The target is the ribosomal processing cysteine protease Prp from Erysipelothrix sp.

Target sequence: MISVIFNKQDDKFVSMTVTGHANFDDLGEDVVCAGVSSIIFGALNGFDELAKDNFDIVVTENLITVNVLESVCISDKLLSFVHLQLKTVEQQYSDNIGITIMEV

Starting minibinder sequence: MTPAERREARRQIEGLVERFRENLAEFLREGDDPELLLEFLRAFMRSPRAKEILRRAAERSALAGMPPEFFEAVYRLLEEAVRQ

The predicted pose of the binder on its target:
């Protein structure tokens, strides 16, 4: 199971934290987990190419964190899109992915 | 994986792709800056890590008799969105 936590502040997304797979390399167990991981890594590339200075991205073996350095419209819009796509997967595959939104 | 499980997985994937299309269309209609979202999707599709994940999953799915079409459909959907 992949766990994704989004934090919101003042009704804007300010972070995304992903856990639940050792190093994210063991995807042979199901197709849904591979799809979720591809969404996440695609998004990381998009954040890096379009808004590198607005995000602090850390990728480790067991953890991915994306923190918004400046809460502006572009950062919120991109995180909102990623949240919607992941939520769409969760609605059908709730055993494979869990998404939580926290207000901070 | 049984033939029945394979058919159900294919059906679920097709439904998921259709919902992704609807979500994308909604974001493009509602956005103040649809060119930003399109550029994000182009960068999204260029991810070497995401491509490698999908390639490995497709190989394992073929070996397990699962439909690899999910991974192609996701990228085809994104390509259609950015073509405009």
């Amino acid at each position: 199971m992949i766990s994704v936590i989004f934090n919101k502040q003042d009704d804007k997304f300010v972070s995304m934290t992903v856990t639940g797979h050792a190093n994210f390399d063991d995807l042979g167990e199901d197709v849904v987990c591979a799809g979720v991981s591809s969404i996440i890594f695609g998004a990381l590339n998009g954040f890096d190419e379009l808004a590198k200075d607005n995000f602090d991205i850390v990728v480790t073996e067991n953890l991915i964190t994306v923190n918004v350095l400046e809460s502006v419209c572009i950062s919120d819009k991109l995180l909102s899109f990623v949240h919607l796509q992941l939520k769409t997967v969760e609605q059908q595959y709730s055993d494979n992915i869990g998404i939580t939104i926290m207000e901070v | 994986m049984t033939p029945a499980e394979r058919r159900e997985a294919r059906r679920q994937i097709e439904g998921l792709v259709e919902r992704f299309r609807e979500n994308l269309a909604e974001f493009l209609r509602e956005g103040d800056d649809p060119e930003l979202l399109l550029e994000f999707l182009r960068a999204f599709m260029r991810s070497p890590r995401a491509k490698e994940i999908l390639r490995r999953a497709a190989e394992r799915s073929a070996l397990a008799g699962m439909p690899p079409e999910f991974f192609e459909a996701v990228y085809r959907l994104l390509e259609e969105a950015v073509r405009q």

All structures and outcomes described here are computational predictions, not measurements, and real binding may differ.

The first trial makes the edit I13M in helix 1 of the binder, where Ile13 only grazes target Tyr93. Predicted binding is essentially unchanged, so the starting design remains the incumbent, the best design so far and the basis for the next edit. Met13 finds no lasting partner, and binder Ala50 loses contact with target Phe41. The position probably lies too far toward the edge of the interface for this hydrophobic exchange to matter.

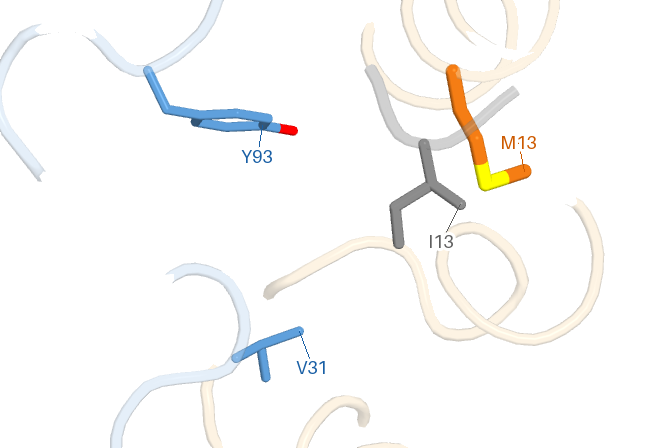
The I13M edit with target Val31 and Tyr93, showing the old side chain in gray, the new one in orange and target residues in blue. Throughout, dashed lines are the polar contacts of just the one model drawn; the description keeps to bonds found in a majority of the models.

F71Q replaces a helix 4 phenylalanine that rests against target Val31 and Ala34. The edit is predicted to impair binding and is dropped. The variant cannot be placed reliably on the target, so its contacts are unknown. One plausible explanation is that a polar amide covers these small nonpolar side chains less well than an aromatic ring does.

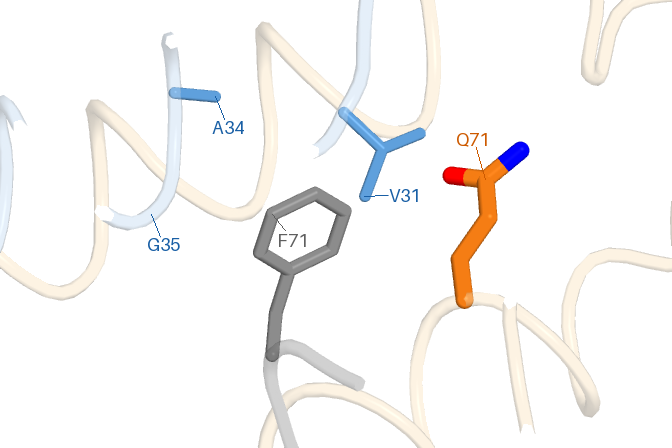
The F71Q variant overlaid on the incumbent's pose, with target Val31, Ala34 and Gly35.

In helix 1, binder Phe27 lies against target Ser80, Phe81 and Leu84, and F27Y adds a hydroxyl to its ring. The variant comes out level in the prediction, and the incumbent stays. Tyr27 keeps the same packing and adds a hydrogen bond to the backbone of target Lys77. That bond may do little more than repay the cost of taking the hydroxyl out of water.

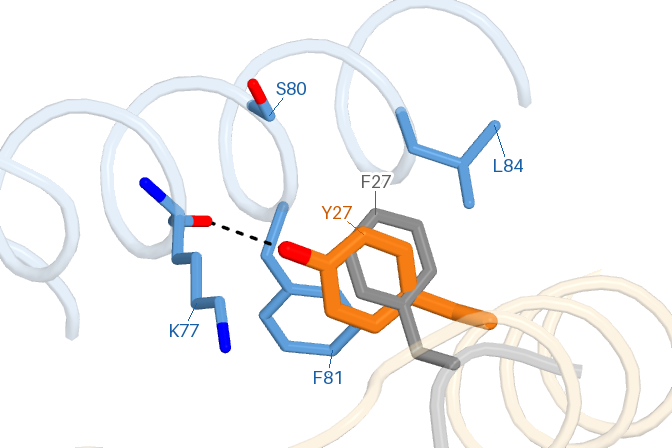
The F27Y edit beside target Lys77, Ser80, Phe81 and Leu84.

Binder Ser47, in the loop between helices 2 and 3, hydrogen-bonds to the backbone of target Phe41 and touches target Asn45. With S47Y, predicted binding is much weaker, and serine is retained. No dependable bound arrangement emerges for the variant. Serine's short reach suggests that the loop runs close to the target here, leaving little room for a large ring.

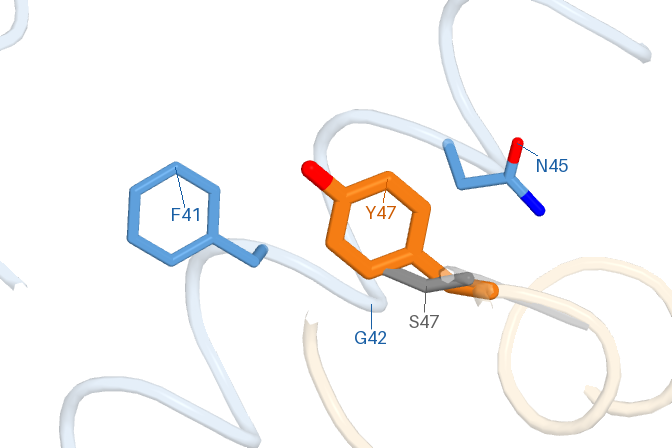
The S47Y edit with target Phe41, Gly42 and Asn45.

S47D puts a short acidic side chain in place of the same serine, next to target Phe41 and Asn45. It comes out behind in the prediction and is not kept. The placement of Asp47 is uncertain, but aspartate is larger than serine and, when charged, cannot donate a side-chain hydrogen bond. Either property could be a liability so near the target backbone.

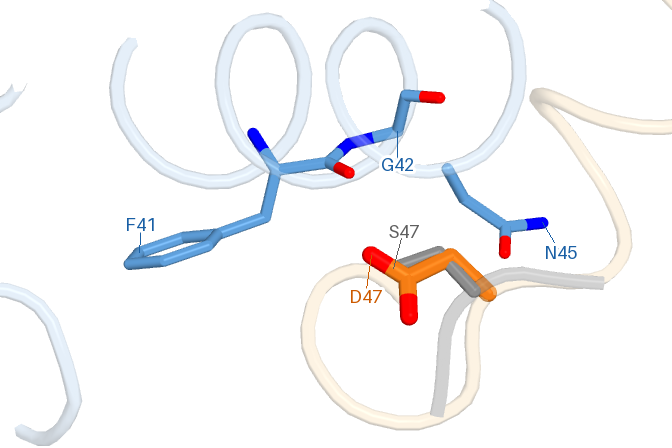
The S47D edit with target Phe41, Gly42 and Asn45.

The next trial, F20P, changes a helix 1 residue that contacts target Gln85, Thr88 and Val89. It is expected to reduce affinity sharply, and Phe20 stays. The modelled complex is too uncertain to show new contacts. Proline both removes the aromatic surface and lacks the backbone NH that sustains a helix, so lost packing and a distorted helix may each contribute.

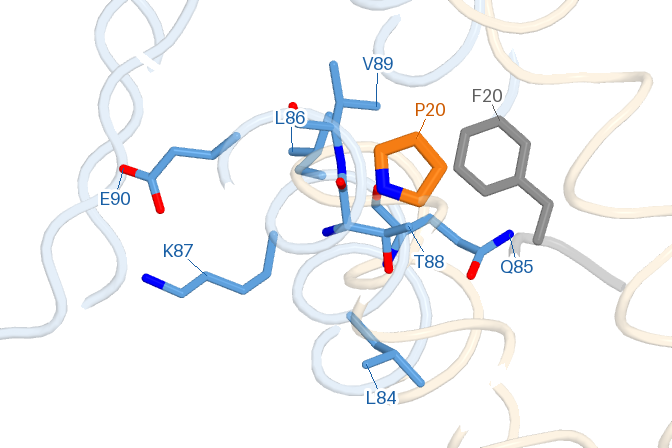
The F20P variant overlaid on the incumbent's pose, with target residues Leu84 through Glu90.

E39R reverses the charge of a helix 2 residue that leans on target Leu50. Predicted binding holds steady, and the edit is not carried forward. Arg39 still touches Leu50, as binder Leu36 now does, while binder Ala50 parts from target Phe41. The contact at position 39 probably depends on the hydrocarbon stretch that both side chains share, whatever the charge at the tip.

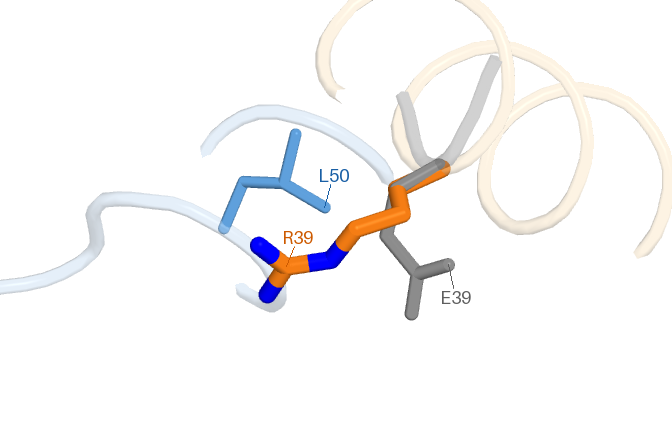
The E39R edit beside target Leu50.

S47Q returns to the loop serine that meets target Phe41 and Asn45, this time with a neutral amide. The variant falls far behind the incumbent in the prediction and is discarded. Its contacts cannot be assigned with confidence. Aromatic, acidic and neutral polar replacements have all fared worse, with the shortest, aspartate, costing least, which suggests that size is the main constraint.

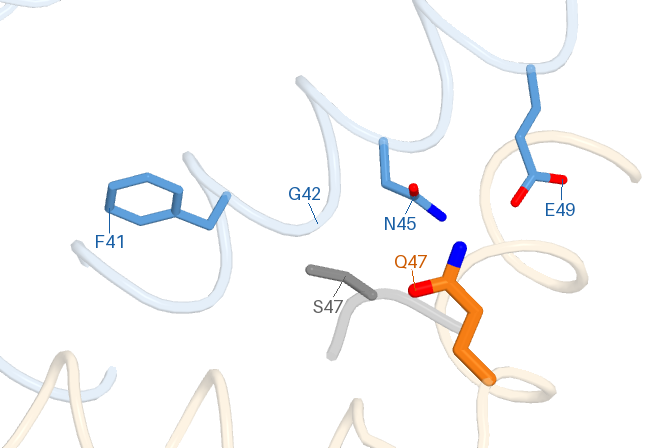
The S47Q variant overlaid on the incumbent's pose, with target Phe41, Gly42, Asn45 and Glu49.

Binder Gln12, in helix 1, sits against target Gln92 and Tyr93, with a backbone-mediated hydrogen bond to the former and another hydrogen bond to the latter. Shortening it with Q12T makes no appreciable difference to predicted binding, and the incumbent stands. Thr12 has no persistent target contact, and binder Phe27 loses touch with target Leu84. The glutamine's interactions apparently add little, perhaps because water can readily replace them.

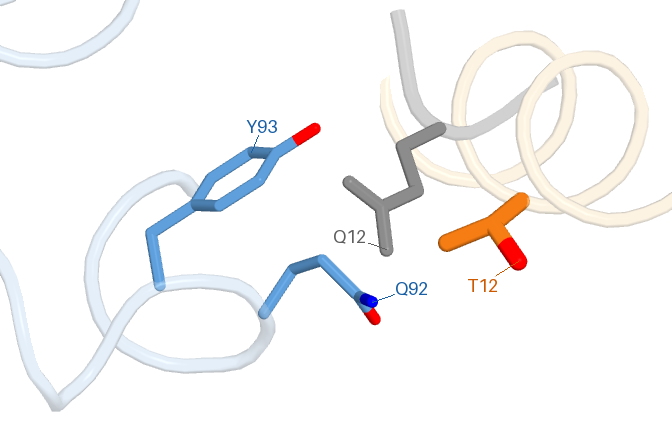
The Q12T edit with target Gln92 and Tyr93.

F44Q exchanges a ring for an amide in helix 2, where binder Phe44 presses on target Ile39, Gly42 and Ala43. The edit is predicted to improve binding greatly, and this variant becomes the incumbent. Gln44 stays against Gly42 and Ala43 while hydrogen-bonding to the target's Ile39 backbone and to its Gln85. Nearby, binder Phe20 trades target Gln85 for Phe81 and Leu84, binder Arg19 moves from target Thr88 to Gln91, and binder Glu39 leaves target Leu50. Although the site looks hydrophobic, it holds polar groups that a phenyl ring cannot satisfy, and pairing them likely accounts for the gain.

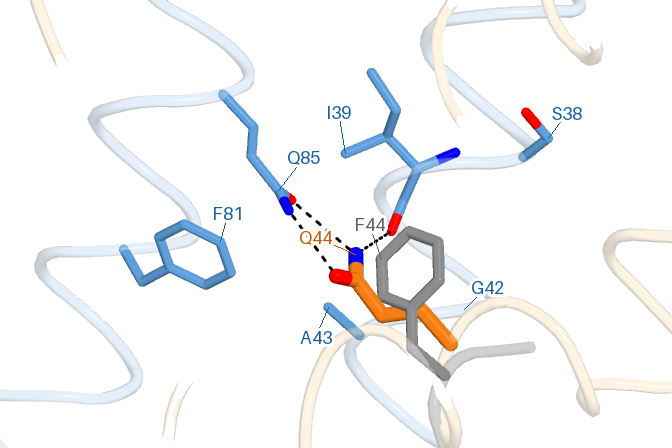
The F44Q edit among target Ser38, Ile39, Gly42, Ala43, Phe81 and Gln85.

In the new incumbent, Asn23 of helix 1 touches target Leu84 and hydrogen-bonds to target Thr88 and Gln91. N23Q lengthens it by a methylene group. Predicted binding is weaker, so asparagine stays. Gln23 keeps the same partners, while binder Phe20 regains target Gln85 and the backbone-mediated bond between binder Gln12 and target Gln92 disappears. These contacts do not clearly explain the result, though the longer side chain may nudge helix 1 out of position.

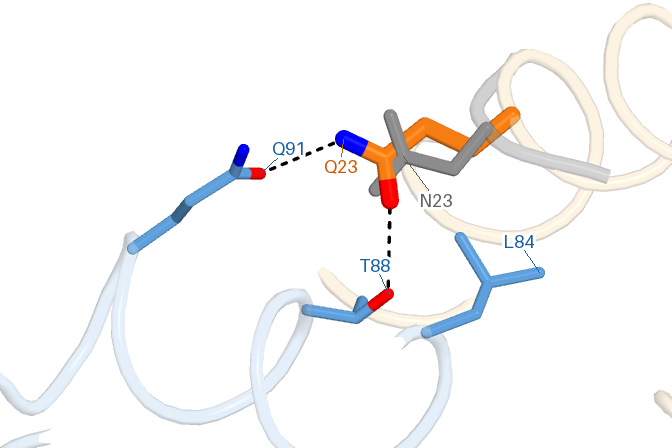
The N23Q edit with target Leu84, Thr88 and Gln91.

P67Y alters a helix 4 proline that lies on target Val31 and Gly35. The variant comes out ahead in the prediction, giving an incumbent that carries F44Q+P67Y. Tyr67 preserves both contacts and adds a hydrogen bond to the backbone of Val31. Glycine leaves a helix surface open to a flat ring, so the benefit may come from combining close packing with a polar anchor.

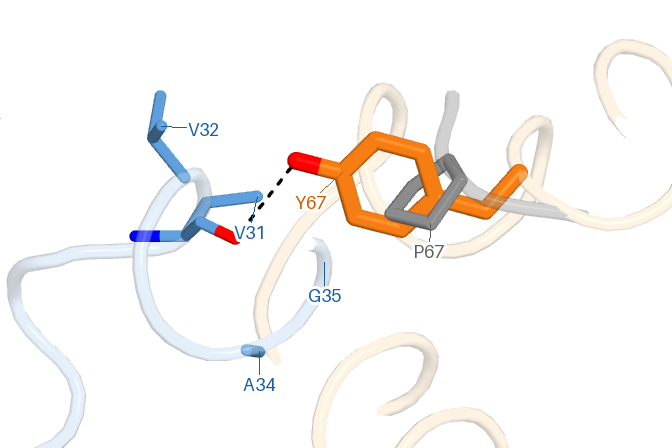
The P67Y edit with target Val31, Val32, Ala34 and Gly35.

In helix 3, A50F enlarges an alanine that touches target Ser38. Expected affinity is about the same, and the edit is not adopted. Phe50 reaches target Gly42 as well as Ser38, and binder Tyr67 picks up target Ala34, but binder Ser61 loses target Val31. There seems to be room for a ring here, with no net reward for filling it.

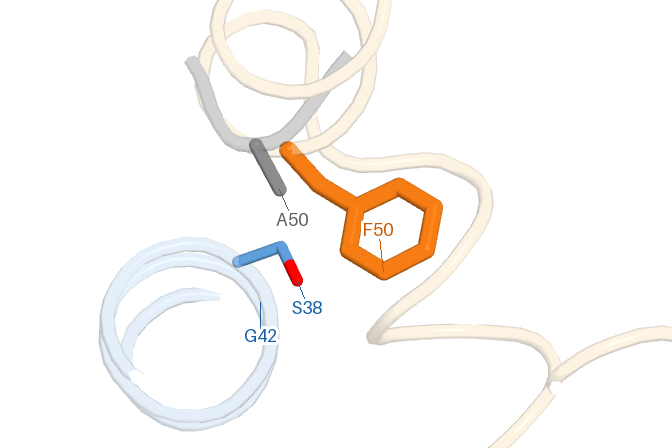
The A50F edit beside target Ser38 and Gly42.

A turn further along helix 3, I53N replaces an isoleucine nestled against target Ala34, Ser37 and Phe41. This edit is expected to reduce affinity, and Ile53 is kept. Asn53 hydrogen-bonds to Ser37 but gives up the isoleucine's packing, while binder Phe71 gains contact with target Ser38. The new bond probably cannot make up for the nonpolar contact lost at Ala34 and Phe41.

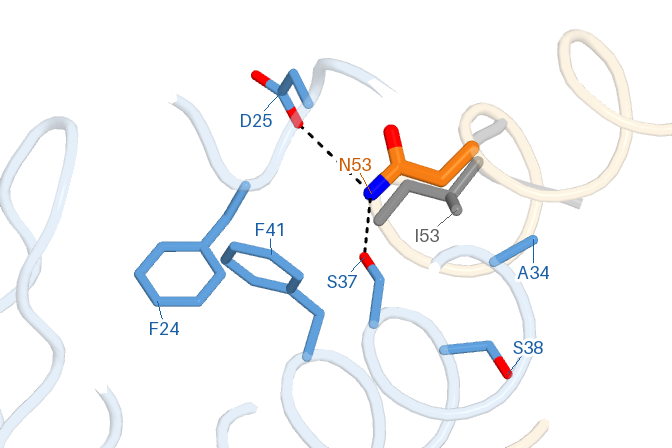
The I53N edit with target Phe24, Asp25, Ala34, Ser37, Ser38 and Phe41.

L16N puts an amide of similar size in place of a helix 1 leucine that contacts target Thr88, Gln92 and Tyr93 and shares a backbone-mediated hydrogen bond with Gln92. Predicted binding is far weaker, and the incumbent is unchanged. Asn16 hydrogen-bonds to Gln92 and the Thr88 backbone, but the leucine's packing is gone. Binder Phe20 gains target Gln85 and Thr88, whereas target Val31 loses its contact with binder Ser61 and its hydrogen bond with binder Tyr67. Leu16 appears to be a hydrophobic anchor that also helps seat distant parts of the binder.

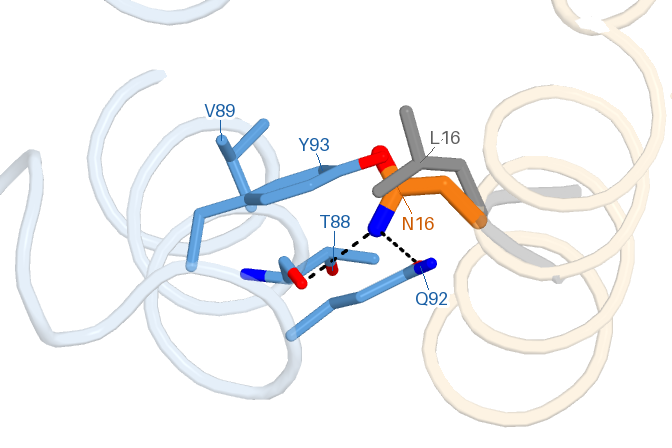
The L16N edit with target Thr88, Val89, Gln92 and Tyr93.

N23H introduces an imidazole ring where binder Asn23 touches target Leu84 and bridges target Thr88 and Gln91. It is predicted to impair binding severely and is set aside. His23 retains Leu84 and the bond to Gln91, but not the bond to Thr88. Binder Phe20 gains target Gln85 and Thr88, and binder Tyr67 loses both its packing and its hydrogen bond with target Val31. Since glutamine also fell behind despite keeping the local bonds, asparagine's compact shape probably matters along with its polarity.

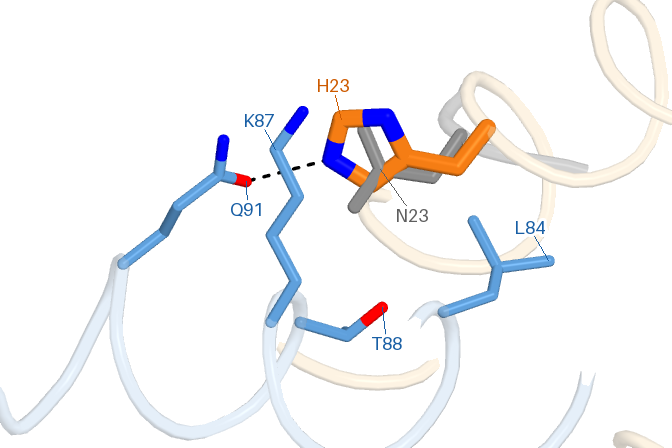
The N23H edit with target Leu84, Lys87, Thr88 and Gln91.

The best design overall is F44Q+P67Y. Its predicted binding is much stronger than that of the starting design, and its interface is modelled with confidence.

Final sequence: MTPAERREARRQIEGLVERFRENLAEFLREGDDPELLLEFLRAQMRSPRAKEILRRAAERSALAGMYPEFFEAVYRLLEEAVRQ

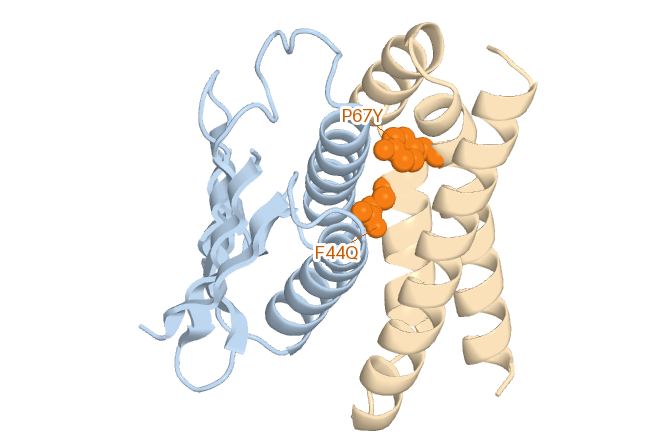
The final complex, with the target in pale blue, the binder in pale orange and the side chains changed by F44Q+P67Y as orange spheres.

Against this target, the predictions favor hydrogen bonds that are added while packing is preserved. Glutamine at binder position 44 reaches the target's Ile39 backbone and Gln85 while staying against Gly42 and Ala43, and tyrosine at position 67 both covers target Val31 and bonds to its backbone. Hydrophobic side chains are favored at binder Leu16 and Ile53, where trading packing for hydrogen bonds weakens predicted binding. Phenylalanine is preferred to glutamine at binder position 71 and to proline at position 20. Binder Phe40 also fills a broad hydrophobic patch that includes target Phe47, Leu50, Leu78 and Phe81, although no trial tests its importance.

The predictions also favor small polar residues at binder Asn23 and Ser47, where every larger replacement tried does worse. Binder positions 12, 13, 27, 39 and 50 each tolerate the one alternative tried, without benefit. The changes to avoid, by these predictions, are added bulk at positions 23 and 47, proline within helix 1, and polar amides at positions 16, 53 and 71.